# Reviewing nanobody substitutions against SigE

The target is the bacterial ECF RNA polymerase sigma factor SigE.

Target sequence: MHDREREERLNDWLNRHEGLLVKVARSFTRTSHDQDDLIQEISFQLWKSIPGYQPRVAESTWVYRVAFYTAINWSRKERSREERVRELRDKPPPNERSGPPDQRLEWLYDQIARMEPIDRSLTLLVLDGRSYREMSETLGISESNVGVRINRLKKRLTNQLERGDDHEL

Starting nanobody, numbered sequentially along the chain: QWQLVESGGGLVQAGGSLRLSCTASGFTFRIFRMGWYRQTAGNEREWVAFISSIGNTKYADSVKGRFTISRDNAKNTVYLQMNSLKPEDTAVYYCAAEHRKLGLTSWGQGTPVTVSS

A model of the two together, with the target as the first chain:
């Protein structure tokens, strides 16, 4: 593939899928600095993936697979780093938020950030309107496993809403 | 092989405006975080602003509300629009391209900006 075609493909993918990529990066990081680093890593992995993209695979499935696997690997590295830092005594986490906060949306992202990485990924795919089959193809788990996990997540979130205020998503 | 070339610096009166440009060649511009730094004599370079590959921006507190970073991925160019300039903004301004995973950081030669009282 020519470098120009590869650059055009990357630009198209990043522009078309920007909303999900930002949500993934926000959900898998704690600071805006780390969010930007994860976005940069996802962009690089997408660039690397272009020669292997086969058109019979849906573009969104391919892009989302690269993004979520990159973010999951990122969170594993951050967990290991945080465990070593905690043993040396902690710093307070930075709280740098940009733009006006949406309190209902911030609550939802806080709940997502507390999930295991695979469940976090499934939740974001549900919010993006993906089918169980698309989720299965994106994350490499069976549709029955997707179904079991989503049912568990829905029960968990429903219980949280019933105990909390009258928030609606 | 990697080249960053800054332009647009000069002499301007306090309260005035300048637009800096930085054109990249030699590697895929789109995957890089782009930024502007500035340096006065005898001091370390100070971060001014950066912009991610998808257009997210951040600014140093000293320039928020006065400076705007932008990028044109089709032209491999990053810009810094500087408004309401103060004498304290006098420095040599450097464009930088960074990819933390690859450990790559590239700098331009710098463009001098002088803001007179």

All structures and outcomes here are computed predictions, untested by experiment.

## Design 1: L102F

With L102F, the binder is predicted to grip the target better. In CDR3, L102 rests against target F44, while the larger phenylalanine reaches both F44 and W47, plausibly a better match for this aromatic patch. The pose also shifts, and binder R30 and R33 gain salt bridges to target E18 and D36 respectively, so the benefit may not be purely local. This design becomes the template, the running best on which further substitutions are made.

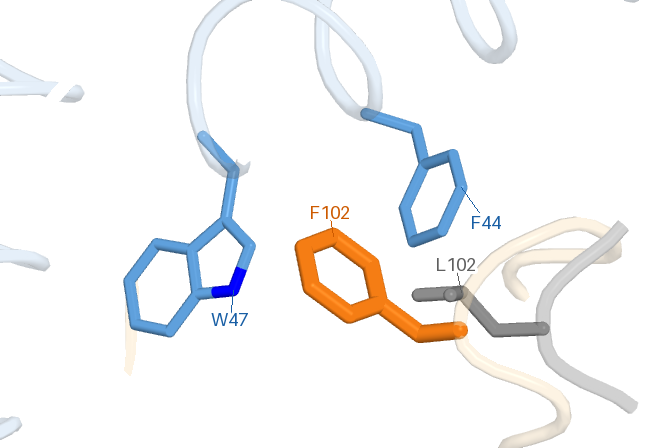
L102F beside target F44 and W47, with the old binder laid onto the new pose, the old side chain in gray, the new one in orange and target residues in blue. In every panel, a dashed line is a polar contact in that particular model; the text goes by what most predictions agree on, which may be fewer bonds.

## Design 2: R30W

The predicted binding outlook for R30W is positive. In CDR1, R30 touches target L14, hydrogen-bonds to N15 and pairs with E18. Tryptophan gives up those polar bonds and lies against L14, E18, L21, V22 and I39. Covering this largely hydrophobic surface with a broad ring probably outweighs the lost salt bridge. R30W joins the template.

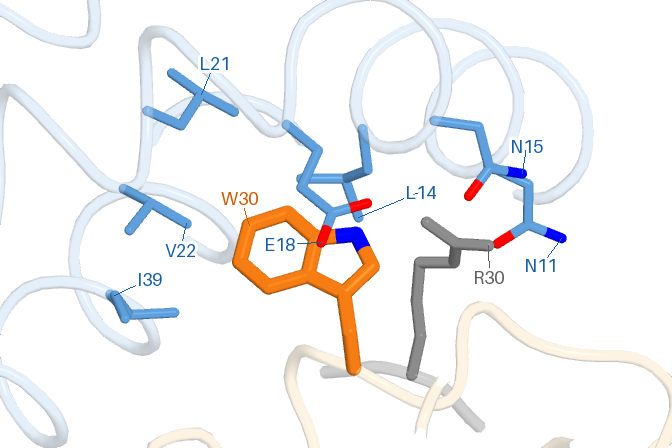
R30W among target L14, N15, E18, L21, V22 and I39.

## Design 3: I31V

Per the model, I31V probably leaves recognition of the target intact. Valine keeps this CDR1 position's contacts with target L14 and I39 and its backbone hydrogen bond to Q40, so isoleucine's extra carbon appears dispensable. The template retains I31.

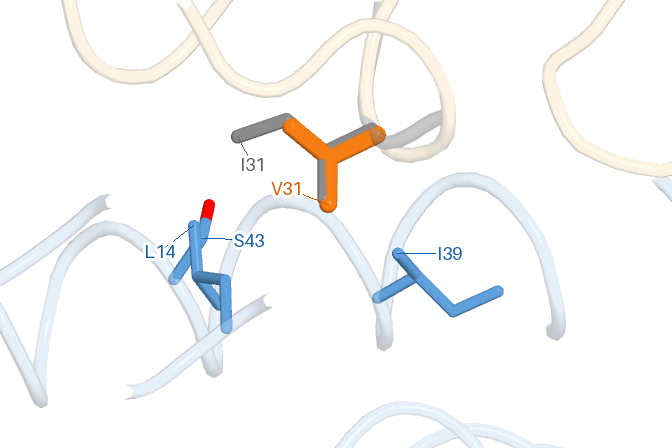
I31V near target L14, I39 and S43.

## Design 4: I31D and S52E

Together, I31D and S52E lower predicted affinity for the target. D31 trades hydrophobic contact with target L14 and I39 for a hydrogen bond to S43. In CDR2, E52 still touches target D36 but brings a like charge close to it, and binder R33 loses its salt bridges to D36 and D37. Lost packing and repulsion are both plausible causes, which this design cannot separate. Neither substitution is kept.

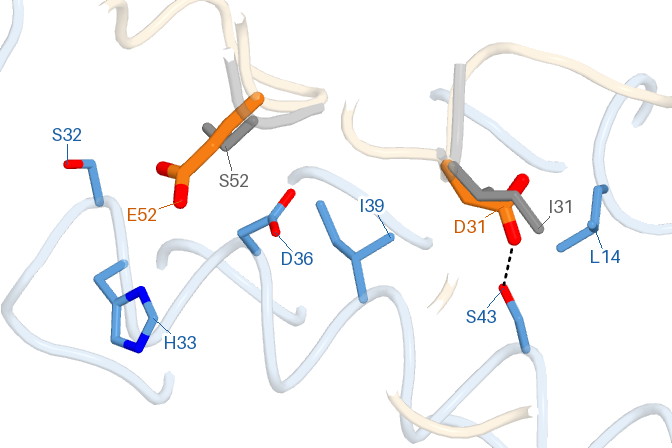
I31D and S52E with target L14, D36, I39 and S43.

## Design 5: K101R

Under K101R, modelled binding is essentially unaffected. In CDR3, K101 lies along target Q40, E41 and F44 and forms a salt bridge with E41. Arginine preserves that bridge and the F44 contact, which may be why it serves about as well. The template keeps lysine.

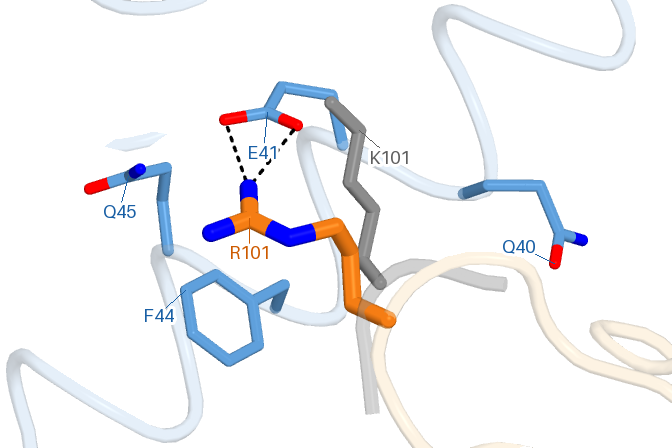
K101R beside target Q40, E41, F44 and Q45.

## Design 6: F27Y

Computed against the template, F27Y is flat for binding. F27 in CDR1 rests on target N11, whereas tyrosine only grazes E7 and N11. The added hydroxyl makes no evident bond, and the looser contact seems to cost little. F27 stays.

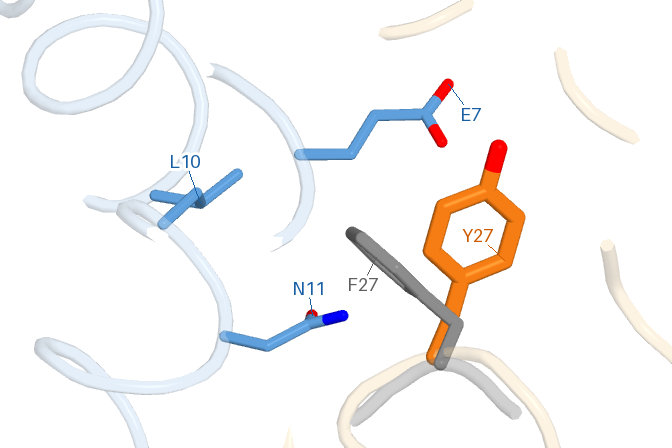
F27Y near target E7, L10 and N11.

## Design 7: W30K and F102V

With W30K and F102V, the binder is predicted to grip the target far worse. In the template, W30 covers the target patch around L14, L21 and V22, and F102 meets L10, F44 and W47. The variant cannot be placed reliably, so its contacts are unknown. Removing both rings probably weakens both hydrophobic anchors, though each substitution's share is unclear. The pair is dropped.

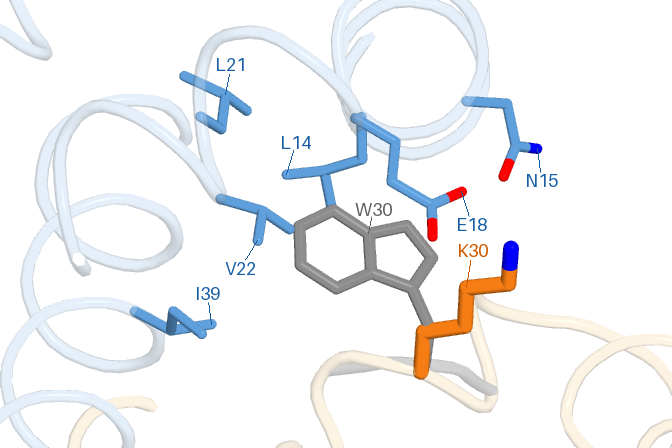
W30K, with the variant laid onto the earlier design's pose, near target L14, E18, L21, V22 and I39.

## Design 8: T28H

For T28H, the modelled binding outlook is negative. T28 in CDR1 hydrogen-bonds to target N11 and sits against L14, while histidine merely brushes N11. Binder F102 also loses contact with target L10. The bulkier ring seems unable to reproduce threonine's compact pairing of a hydroxyl and a methyl group. The template keeps T28.

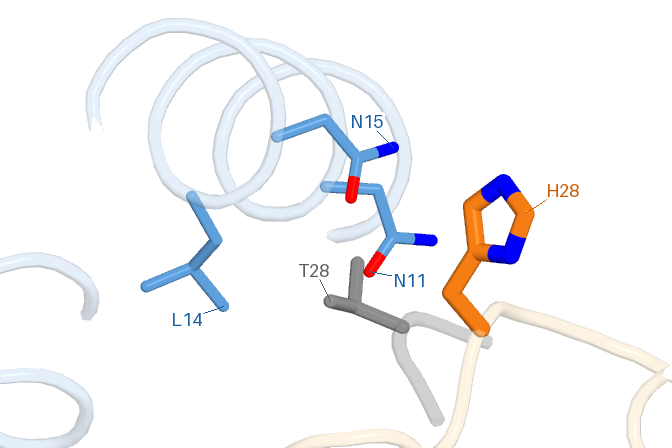
T28H beside target N11, L14 and N15.

## Design 9: W30E

Per the model, W30E probably impairs recognition of the target severely. No dependable bound arrangement emerges, so any explanation rests on chemistry: glutamate removes the ring that covers target L14, L21, V22 and I39, and would put a negative charge near E18. W30 remains.

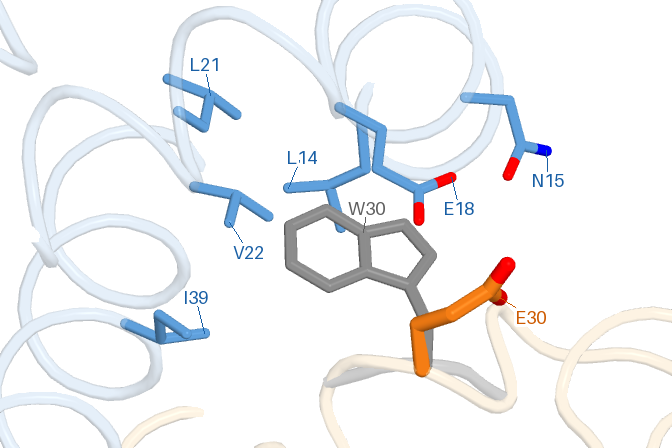
W30E, with the variant laid onto the earlier design's pose, near target L14, E18, L21, V22 and I39.

## Design 10: S53K

Per the model, S53K probably lowers affinity for the target. S53 in CDR2 hydrogen-bonds to target D36 through both backbone and side chain. Lysine instead reaches target E18 and forms a salt bridge, while binder F102 loses touch with L10. The new charge pair apparently does not repay the lost bonds to D36, and the substitution is dropped.

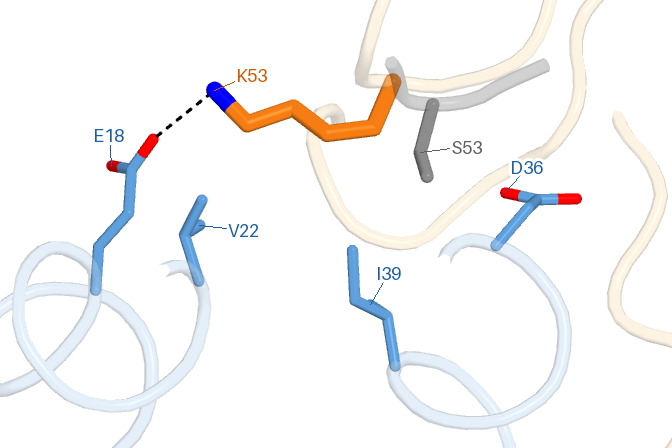
S53K with target E18, V22, D36 and I39.

## Design 11: S52R and R100L

Under S52R and R100L, predicted binding is worse. R52 adds a salt bridge to target D36, which serine only touches, and also contacts H33. In CDR3, L100 keeps the backbone hydrogen bond to target Q40 but cannot replace arginine's salt bridge to D37. Binder R33 loses its bridge to D37 too. Leaving that acid without these partners may be the cost, although neither substitution is tested alone. The template is unchanged.

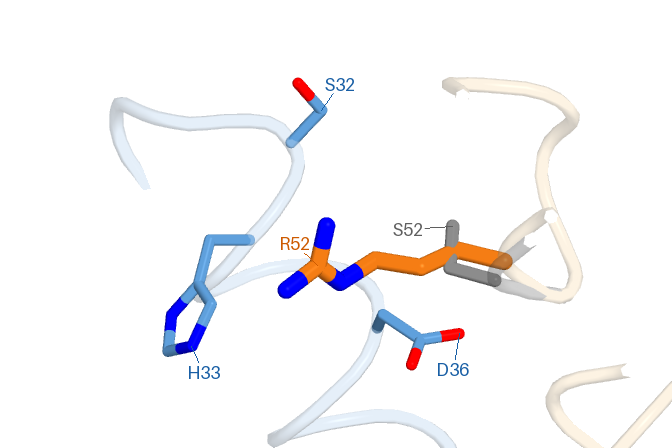
S52R beside target S32, H33 and D36.

## Design 12: W30N

Computed against the template, W30N is strongly negative for binding. Asparagine offers a hydrogen bond to target N15 in place of tryptophan's broad packing. Nearby, binder T28 loses contact with target L14, and I31 with I39. A small polar residue probably leaves the hydrophobic patch uncovered and loosens the rest of CDR1. The template keeps W30.

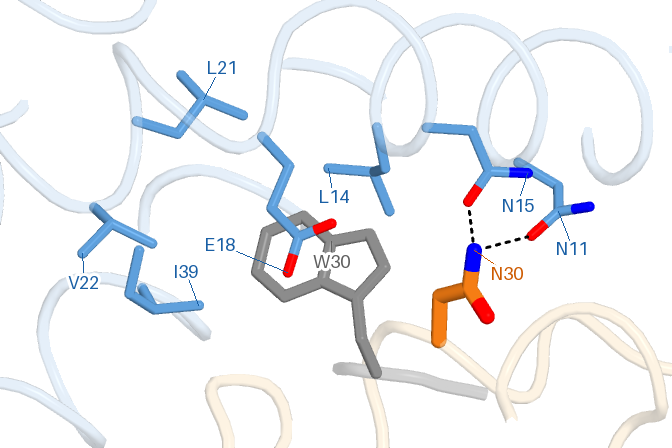
W30N among target L14, N15, E18, L21, V22 and I39.

## Design 13: K101I

With K101I, the binder is expected to grip the target worse. Isoleucine settles against target S43, F44 and W47 but forfeits the salt bridge to E41. Binder E98 and R100 also lose their backbone hydrogen bonds to target Q40, suggesting that a long, positive side chain here helps hold CDR3 in place. K101 stays.

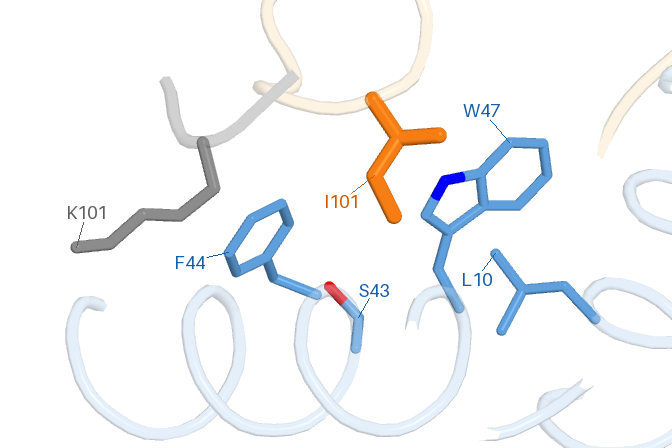
K101I near target L10, S43, F44 and W47, with the old binder laid onto the new pose.

## Design 14: W30N and R33K

The computed binding outlook for W30N with R33K is strongly negative. N30 again exchanges the ring's packing for a hydrogen bond to target N15. In CDR1, K33 keeps the salt bridge to target D37 but loses arginine's bonds to D36 and Q40. W30N alone already causes a large decline, so little can be concluded about R33K. Neither is carried forward.

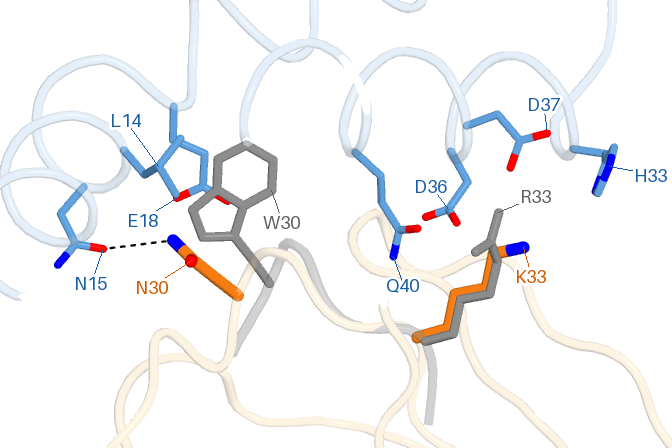
W30N and R33K with target L14, N15, E18, D36, D37 and Q40.

## Design 15: F27I

Per the model, F27I probably leaves target recognition intact. Isoleucine only skims target N11, where phenylalanine makes fuller contact. Taken with F27Y, this suggests that position 27 contributes little and does not need a ring. The template is unchanged.

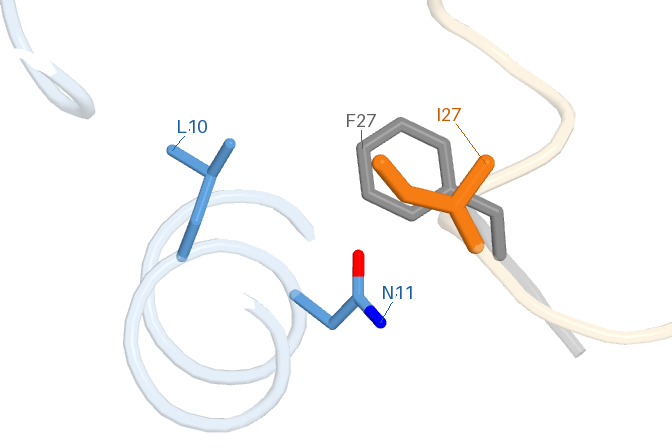
F27I near target L10 and N11.

## Design 16: W30Y

W30Y probably does not alter affinity for the target, according to the model. Tyrosine keeps contact with target L14, E18 and V22, gives up L21 and I39, and adds a hydrogen bond to the L14 backbone. Unlike glutamate or asparagine, it supplies an aromatic face, which appears to be what matters here. W30 stays in the template.

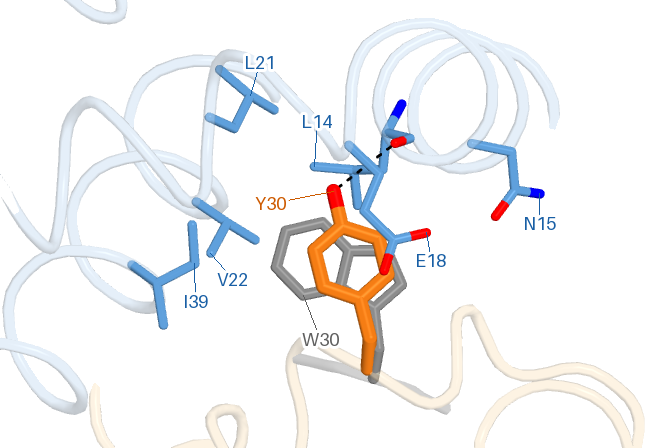
W30Y among target L14, E18, L21, V22 and I39.

## Design 17: I54S and R100K

Under I54S and R100K, modelled binding is better. In CDR2, I54 leans on target S32 and Q35, whereas serine hydrogen-bonds to D36 through both backbone and side chain. K100 retains arginine's salt bridge to target D37 and backbone bond to Q40, while binder R33 loses its bridge to D36. The new serine bonds are a plausible explanation, but neither substitution is isolated, so the gain belongs to the pair. Both enter the template.

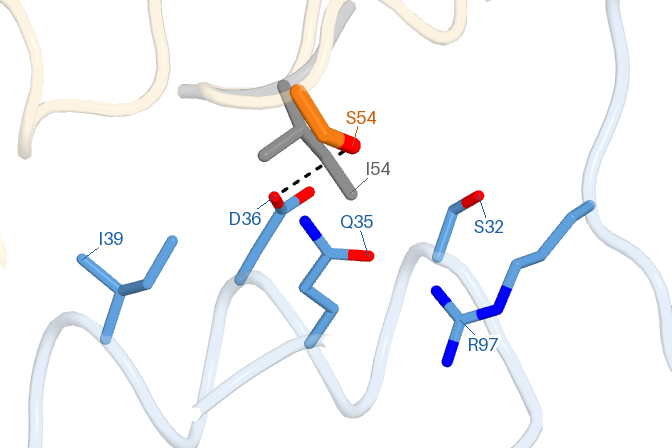
I54S beside target S32, Q35, D36, I39 and R97.

## Design 18: K101R

Computed against the updated template, K101R is flat for binding. Arginine keeps lysine's salt bridge to target E41 and its packing against E41 and F44, though not Q40. Binder N56 loses a hydrogen bond to target S98 at no evident cost. Either positive residue again seems adequate, and K101 stays.

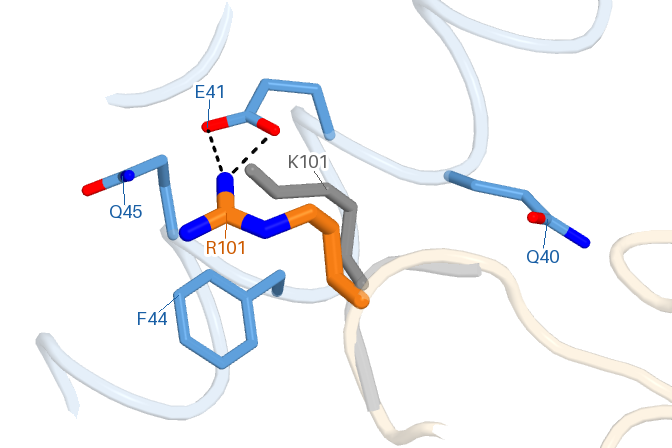
K101R with target Q40, E41, F44 and Q45.

## The resulting design and what SigE wants

The best design overall is design 17, carrying R30W, I54S, R100K and L102F. It is predicted to bind far better than the starting nanobody, with moderate confidence in the modelled interface.

Final sequence: QWQLVESGGGLVQAGGSLRLSCTASGFTFWIFRMGWYRQTAGNEREWVAFISSSGNTKYADSVKGRFTISRDNAKNTVYLQMNSLKPEDTAVYYCAAEHKKFGLTSWGQGTPVTVSS

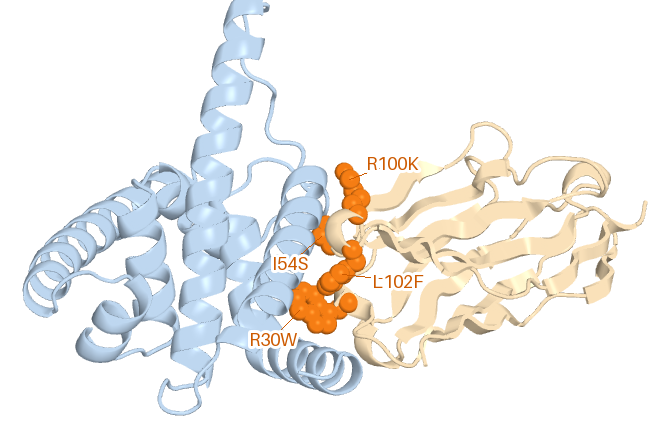
The whole final complex, with the target in pale blue, the binder in pale orange and the side chains that differ from the start as orange spheres.

The predictions favor aromatic anchors on the target's helices. Binder position 30 is the clearest case: tryptophan or tyrosine suits the patch around target L14 and V22. At position 102, phenylalanine fares better than leucine and meets target L10, F44 and W47. Beside the CDR1 anchor, threonine is preferred to histidine at 28, isoleucine or valine serves at 31, and position 27 tolerates both replacements tried.

Along the target's acidic stretch, the favored design has small hydrogen-bonding serines at binder positions 52 to 54 around D36, and positive side chains at 33 and 100 facing D37. Lysine or arginine at 101 pairs with target E41, while the CDR3 backbone bonds to Q40.

The predictions argue against small polar or acidic residues at binder position 30, lysine at 53, and trading the charge at 101 for hydrophobic contact. Less certainly, because these substitutions come in pairs, they also discourage adding acids at 31 and 52 or removing the positive partners of target D37.